User: The target is a nucleotidyltransferase, or one domain of it: MSRDYRLYLEDIQISCRKLLRYAENLDFDLFASDEVFHDAVVYNLVVLGEAAKQVPPHIRKRYPEVQWRKIAGLRDISVHRYFSLDEEIIWDILQNEVRPLLDKLDQIMDEEEND

The starting binder is a nanobody: EVQLVESGGGVVQPGRSLRLSCAASGFTFSKYFMHWVRQAPGKGLEWIGNIDDEGDTFYNPSLKSLVTISRDDSTNTLYLQMNSLRAEDTAIYYCARSGPGSDNYYGLPEDNASWGKGTLVTVSS

Computed backbone of the complex, before any changes:
Amino acid sequence: MSRDYRLYLEDIQISCRKLLRYAENLDFDLFASDEVFHDAVVYNLVVLGEAAKQVPPHIRKRYPEVQWRKIAGLRDISVHRYFSLDEEIIWDILQNEVRPLLDKLDQIMDEEEND
Amino acid sequence: EVQLVESGGGVVQPGRSLRLSCAASGFTFSKYFMHWVRQAPGKGLEWIGNIDDEGDTFYNPSLKSLVTISRDDSTNTLYLQMNSLRAEDTAIYYCARSGPGSDNYYGLPEDNASWGKGTLVTVSS
Repeated sequence: MSRDYRLYLEDIQISCRKLLRYAENLDFDLFASDEVFHDAVVYNLVVLGEAAKQVPPHIRKRYPEVQWRKIAGLRDISVHRYFSLDEEIIWDILQNEVRPLLDKLDQIMDEEEND
Repeated sequence: EVQLVESGGGVVQPGRSLRLSCAASGFTFSKYFMHWVRQAPGKGLEWIGNIDDEGDTFYNPSLKSLVTISRDDSTNTLYLQMNSLRAEDTAIYYCARSGPGSDNYYGLPEDNASWGKGTLVTVSS
């Protein structure tokens, strides 16, 4: 079906909602020291990146306000032995990028539903 | 051969701005992610940020209010604009090209990245 991409958009929304739920009662020190929260955040960022990579190019071009390639790049944060990402960088993504992305995706899903 | 040559370093007073350049040759510049990295005396490498082949940037959060990365694909040149320089910004500044087939947006480039020789910036009152 040419519309299967909606499942990938939904996967991005789900991962964003999980990340925001995890972030509700975290501060940086707890995030950096608690292995379970840290791993849950990283896993969901990777899942979010994988889903973004699966969104077809014509959808990505229709919604250029979403930084698709940066989001897809999250897929690779665990591929090398490479949490070379500073905990501060991961925290910044969690604090500043996830909610705006979810809001954009909610708007996109409304537009695709009416089309 | 891949070559990256940084320039524009030197001694600058605190609070001033400075623009560094990186001249690239030996590869198709427009197709690669480019990074800026710095190393203060006696310290490890600190990633500043990158710019992808479409011009989108991502920065180290501790530096993002102070720096801007840009590229000019017509002259094969990467730029780093630094503002409000402080003594702690004293470092050797390197440009780096991502390794072939790599799209690393987040942090230091891979071990197969290509690096320039660096340019020294000294912030001194």

Where do they meet?

Model: On a mostly helical target surface, with basic Arg69 and Lys70, hydrophobic Leu74, Ile89 and Ile93, and acidic Asp92. Numbering is sequential along each chain, not by antibody convention. All structures and binding outcomes here are computed, with no measurement to confirm them.

User: Call the best design so far the reference. Is Y105E/Y106M a stronger or weaker binder?

Model: Weaker, by prediction. In the binder's CDR3, Tyr105 lies against target Arg69 and Lys70, while Tyr106 hydrogen-bonds to the target's Lys70 backbone and covers Gly73, Leu74 and Ile93. The variant cannot be placed reliably, and either lost ring could be responsible.

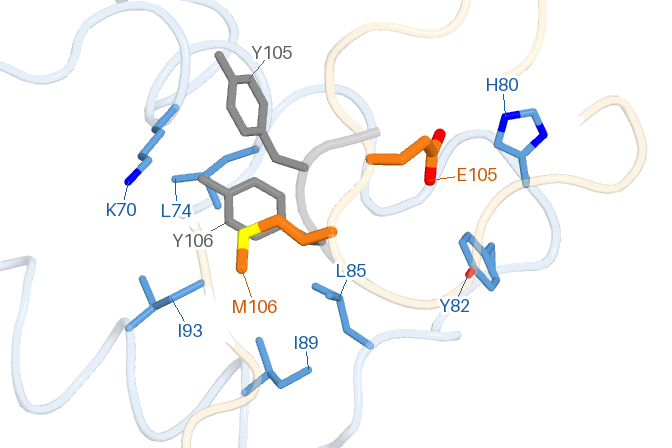
Y105E/Y106M laid onto the earlier pose, with old side chains gray, new ones orange and target residues, including Lys70, Leu74 and Ile93, blue. Here and below, any dashes link polar atoms that lie close in one sampled model; a bond that most other predictions lack is treated as absent in the text.

User: Does T57I/N104M weaken or strengthen the grip?

Model: It is predicted to weaken it. Binder Thr57 in CDR2 makes a backbone hydrogen bond with target Lys70, and CDR3's Asn104 grazes target Tyr82. Both turn hydrophobic, but no dependable structure shows which matters.

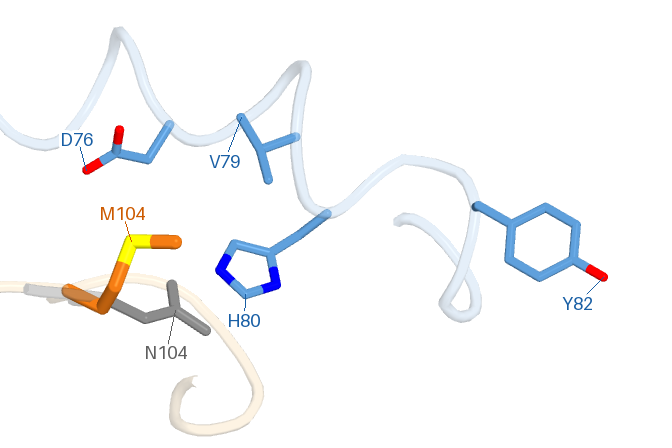
N104M near target Asp76, His80 and Tyr82.

User: Should E54K/Y105D bind worse than the reference?

Model: Yes, it is expected to bind worse. The binder gives up CDR2's Glu54, salt-bridged to target Arg69, and its Tyr105 ring. Lysine might repel that arginine, though the new arrangement is uncertain.

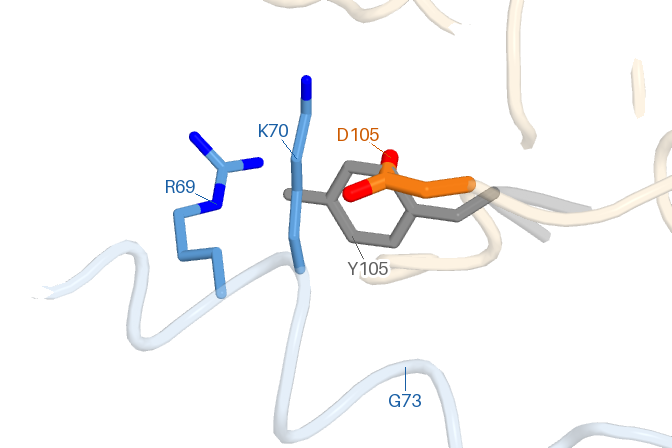
Y105D beside target Arg69, Lys70 and Gly73.

User: Is Y105N/L108V predicted to be an improvement?

Model: No, a step backward, with no clear binding geometry. CDR3's Leu108 only brushes target Tyr82 and Ser84, so losing binder Tyr105's packing seems the likelier cause, although the trial does not isolate it.

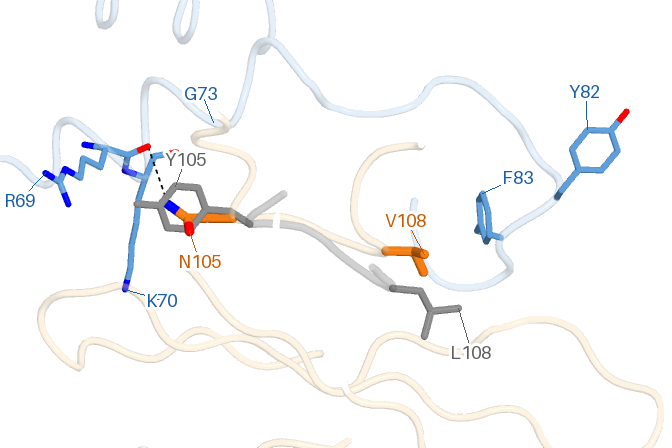
Y105N/L108V with target Arg69, Lys70 and Tyr82.

User: True or false: D52I changes binding very little.

Model: False; predicted binding deteriorates. CDR2's Asp52 has only marginal contact with target Arg69, yet isoleucine leaves the binder without a reliable placement. A negative charge near that arginine may help even without a salt bridge.

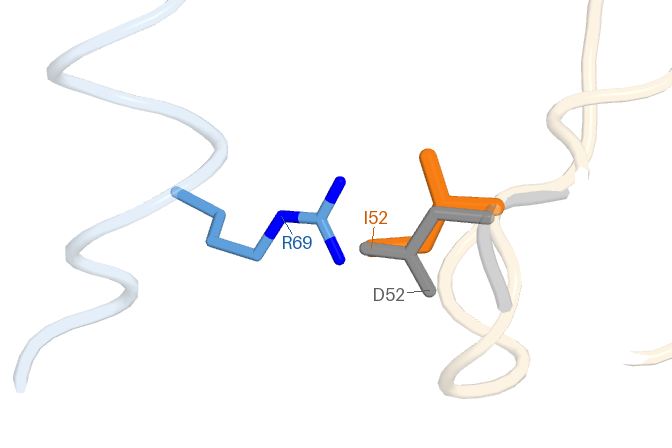
D52I beside target Arg69.

User: Is D53N/T57I stronger or weaker than the reference?

Model: Weaker, as modelled, and its contacts are uncertain. Asparagine removes the charge that pairs CDR2's Asp53 with target Arg69. Binder Thr57, bonded to target Lys70, changes too, so the effects cannot be separated.

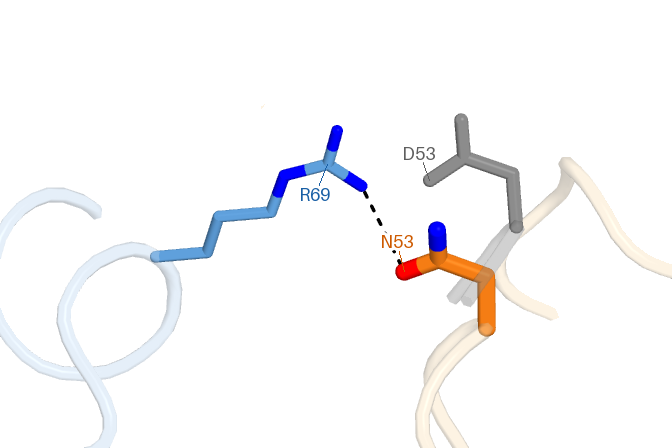
D53N beside target Arg69.

User: Does F58Y loosen or tighten the hold?

Model: It tightens the predicted hold and becomes the reference. CDR2's Phe58 rests on target Ile89 and Ile93. Tyrosine keeps the Ile89 contact and hydrogen-bonds to target Asp92, while binder Ser62 gains a hydrogen bond to target Glu88. A hydroxyl-tipped ring plausibly suits a hydrophobic patch with an acidic rim.

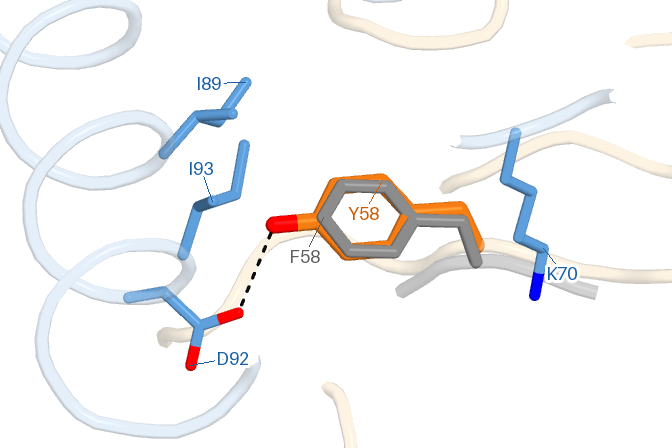
F58Y among target Lys70, Ile89, Asp92 and Ile93.

User: Should D56Q bind worse?

Model: No, it is expected to bind about the same, and is not kept. CDR2's Asp56 skims target Lys70, whereas glutamine hydrogen-bonds to target Gln67. That bond may merely replace one with water.

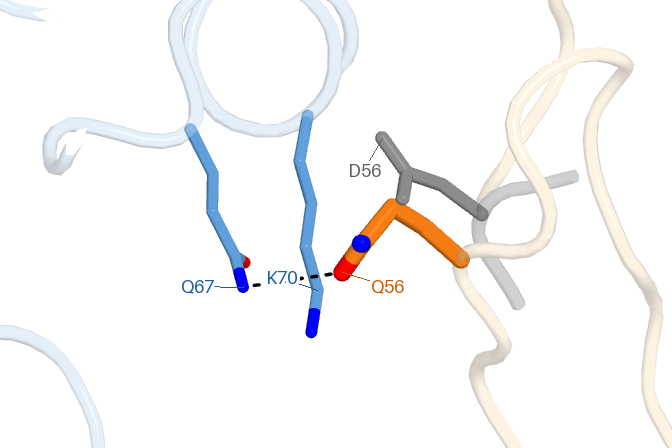
D56Q near target Gln67 and Lys70.

User: Is F33E/S98A predicted to improve on the reference?

Model: Yes, an improvement, and both changes carry forward. CDR1's Phe33 leans on target Arg69, and glutamate forms a salt bridge there instead. CDR3's position 98 has no lasting contact before or after. Binder Asp52, Asp56 and Tyr58 gain packing against target Arg69, Gln67 and Lys70 respectively, while the binder's Glu54 bridge and Ser62 hydrogen bond disappear. Neither change can be credited alone.

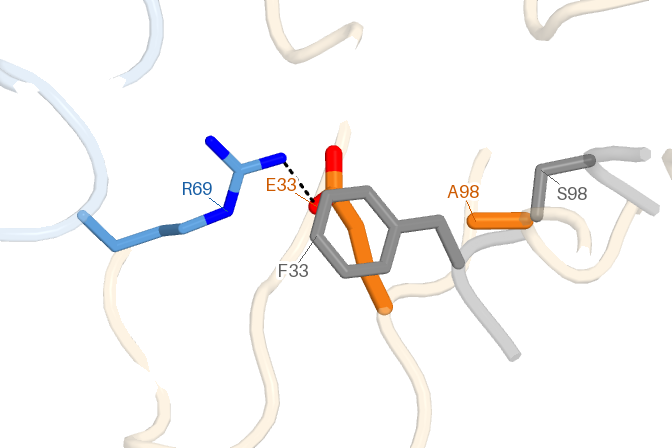
F33E/S98A with target Arg69.

User: True or false: E33L/E54V makes little difference.

Model: False; computed binding improves, making this the reference. Binder position 33 trades its salt bridge for a glancing touch on target Arg69, and position 54 has no stable contact either way. Binder Trp47 also loses packing with target Leu85, and binder Asp103 a salt bridge with target Arg75. These contacts do not explain the gain.

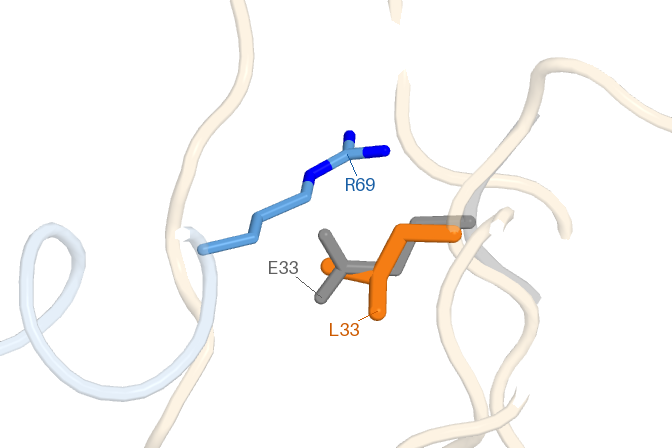
E33L beside target Arg69.

User: Is D56Y/Y58W a stronger or weaker binder?

Model: Far weaker, by prediction, with no trustworthy placement. Binder Asp56 sits against target Gln67, and binder Tyr58 against target Lys70, Ile89 and Asp92. The larger replacements may crowd the site, and tryptophan lacks the hydroxyl that bonds to Asp92.

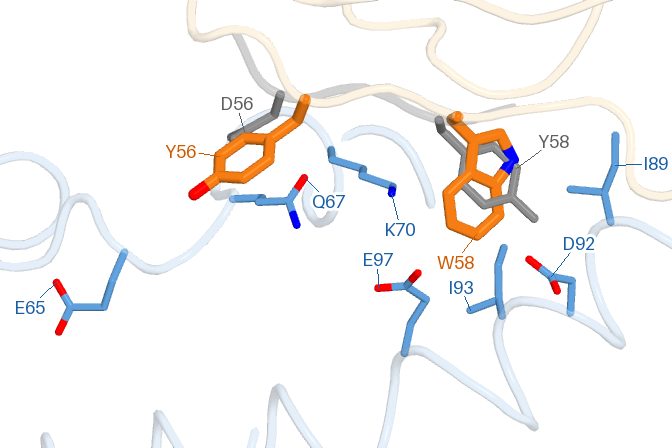
D56Y/Y58W with target Gln67, Lys70, Ile89 and Asp92.

User: Does L33A/D111P weaken or strengthen the grip?

Model: It weakens the modelled grip. Alanine loses binder Leu33's light touch on target Arg69, and binder Thr57 loses its bond to target Lys70. CDR3's position 111 has no steady contact in either form, though proline could reshape the loop.

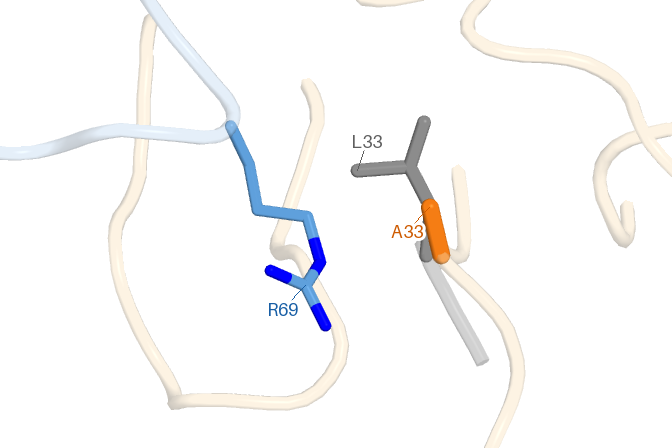
L33A near target Arg69.

User: Should Y105W/G107L bind worse than the reference?

Model: Yes, it is expected to be far worse, and its position is unresolved. Binder Tyr105 lies along target Arg69 and Lys70, while CDR3's Gly107 makes no persistent contact. Added bulk or lost glycine flexibility could disturb the loop.

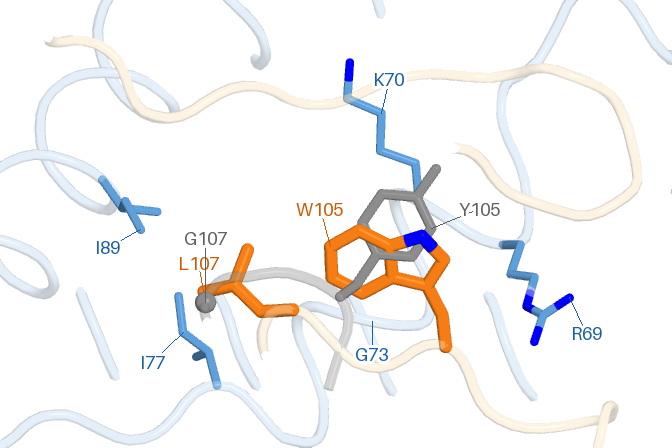
Y105W/G107L laid onto the earlier pose, near target Arg69, Lys70, Ile77 and Ile89.

User: Is D52H/V54D a predicted improvement?

Model: No, a large step backward, without a credible bound structure. Binder Asp52 contacts target Arg69, whereas binder Val54 has no steady partner. The D52I trial suggests that losing Asp52 contributes, but V54D may too.

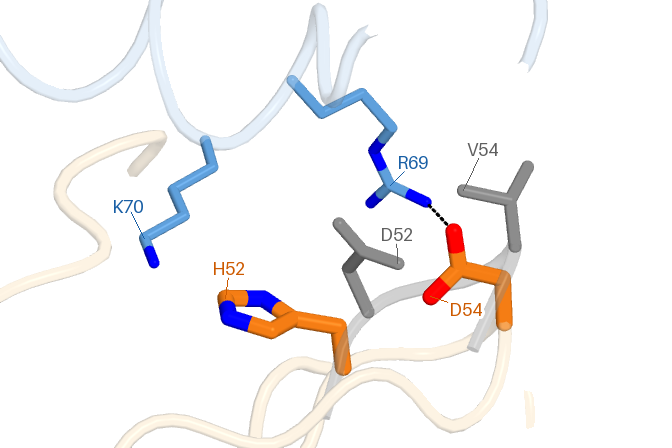
D52H/V54D near target Arg69 and Lys70.

User: True or false: Y58E changes binding very little.

Model: False; predicted binding deteriorates sharply. The binder loses the ring that meets target Lys70 and Ile89, and the hydroxyl that bonds to target Asp92. Glutamate might also repel Asp92, though the variant cannot be positioned confidently.

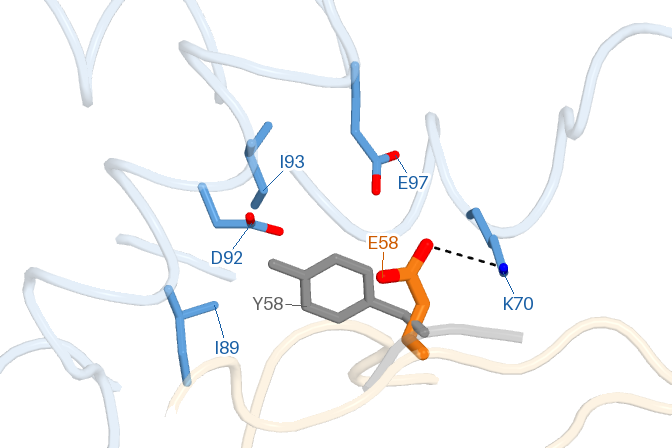
Y58E among target Lys70, Ile89, Asp92 and Glu97.

User: Is Y105F stronger or weaker than the reference?

Model: Far weaker, as computed. Phenylalanine still lies against target Arg69 and Lys70, as tyrosine does. Only the hydroxyl differs, so it appears important, but the contacts do not show why.

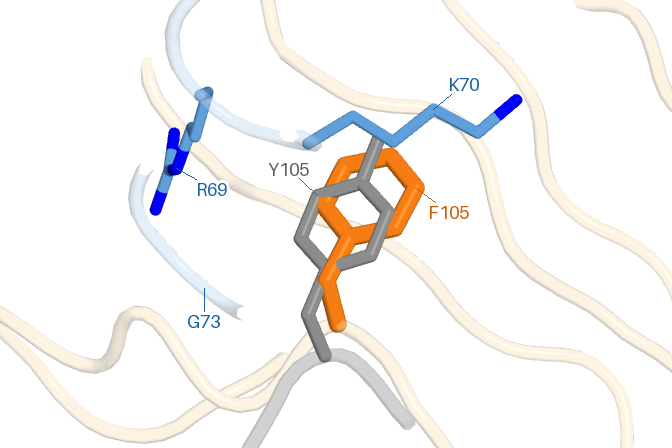
Y105F beside target Arg69, Lys70 and Gly73.

User: Does F29V/V54E weaken or strengthen the grip?

Model: Neither; the predicted grip is essentially unchanged, and the reference stays. CDR1's position 29 has no regular contact either way. Unlike valine, binder Glu54 touches target Trp68 and Arg69 and hydrogen-bonds to their backbone, and binder Tyr105 now reaches target Gly73. Extra contacts need not make a better design.

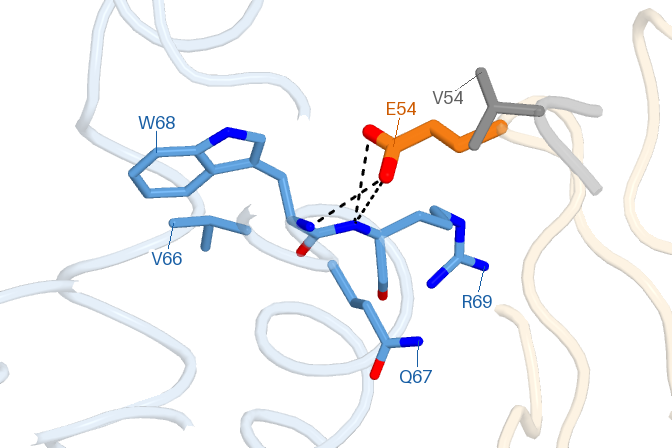
V54E near target Gln67, Trp68 and Arg69.

User: Which design is best overall?

Model: F33L/E54V/F58Y/S98A, which has a confidently modelled interface and is predicted to bind far better than the start: EVQLVESGGGVVQPGRSLRLSCAASGFTFSKYLMHWVRQAPGKGLEWIGNIDDVGDTYYNPSLKSLVTISRDDSTNTLYLQMNSLRAEDTAIYYCARAGPGSDNYYGLPEDNASWGKGTLVTVSS

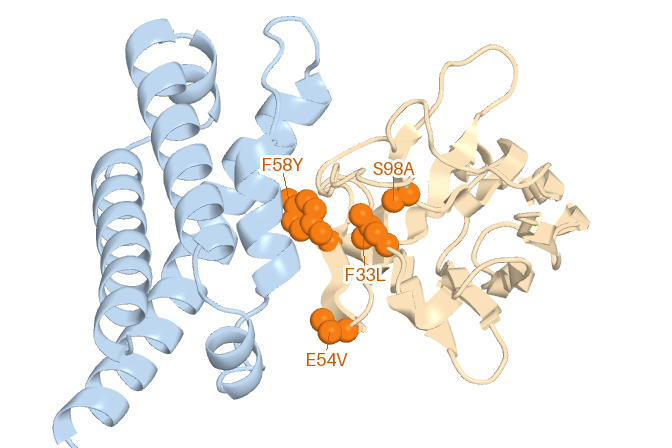
The whole final complex, with the target pale blue, the binder pale orange and side chains that differ from the start as orange spheres.

User: What does this target want from a binder?

Model: The predictions favor acidic side chains near target Arg69, supplied by binder Asp52 and Asp53, and tyrosines across the helical surface. Binder Tyr58 combines packing with a hydrogen bond to target Asp92, and binder Tyr105 covers target Arg69 and Lys70. Binder Tyr106 spans the hydrophobic patch and, like binder Thr57, hydrogen-bonds to target Lys70. The case for the binder's Asp53, Thr57 and Tyr106 is less certain, since none is changed alone.

The binder's framework contributes too, though no trial alters it: Trp47 and Pro61 meet target Ile89, and Lys64 pairs with target Asp92. Not every position near the arginine needs an acid, as the predictions prefer binder Leu33 with Val54 to glutamates at both.

They disfavor replacing binder Tyr105, even with phenylalanine, giving up binder Asp52, and putting an acid at binder position 58. Added bulk at binder positions 56 and 58, or 105 and 107, also fares badly in the models when introduced in pairs.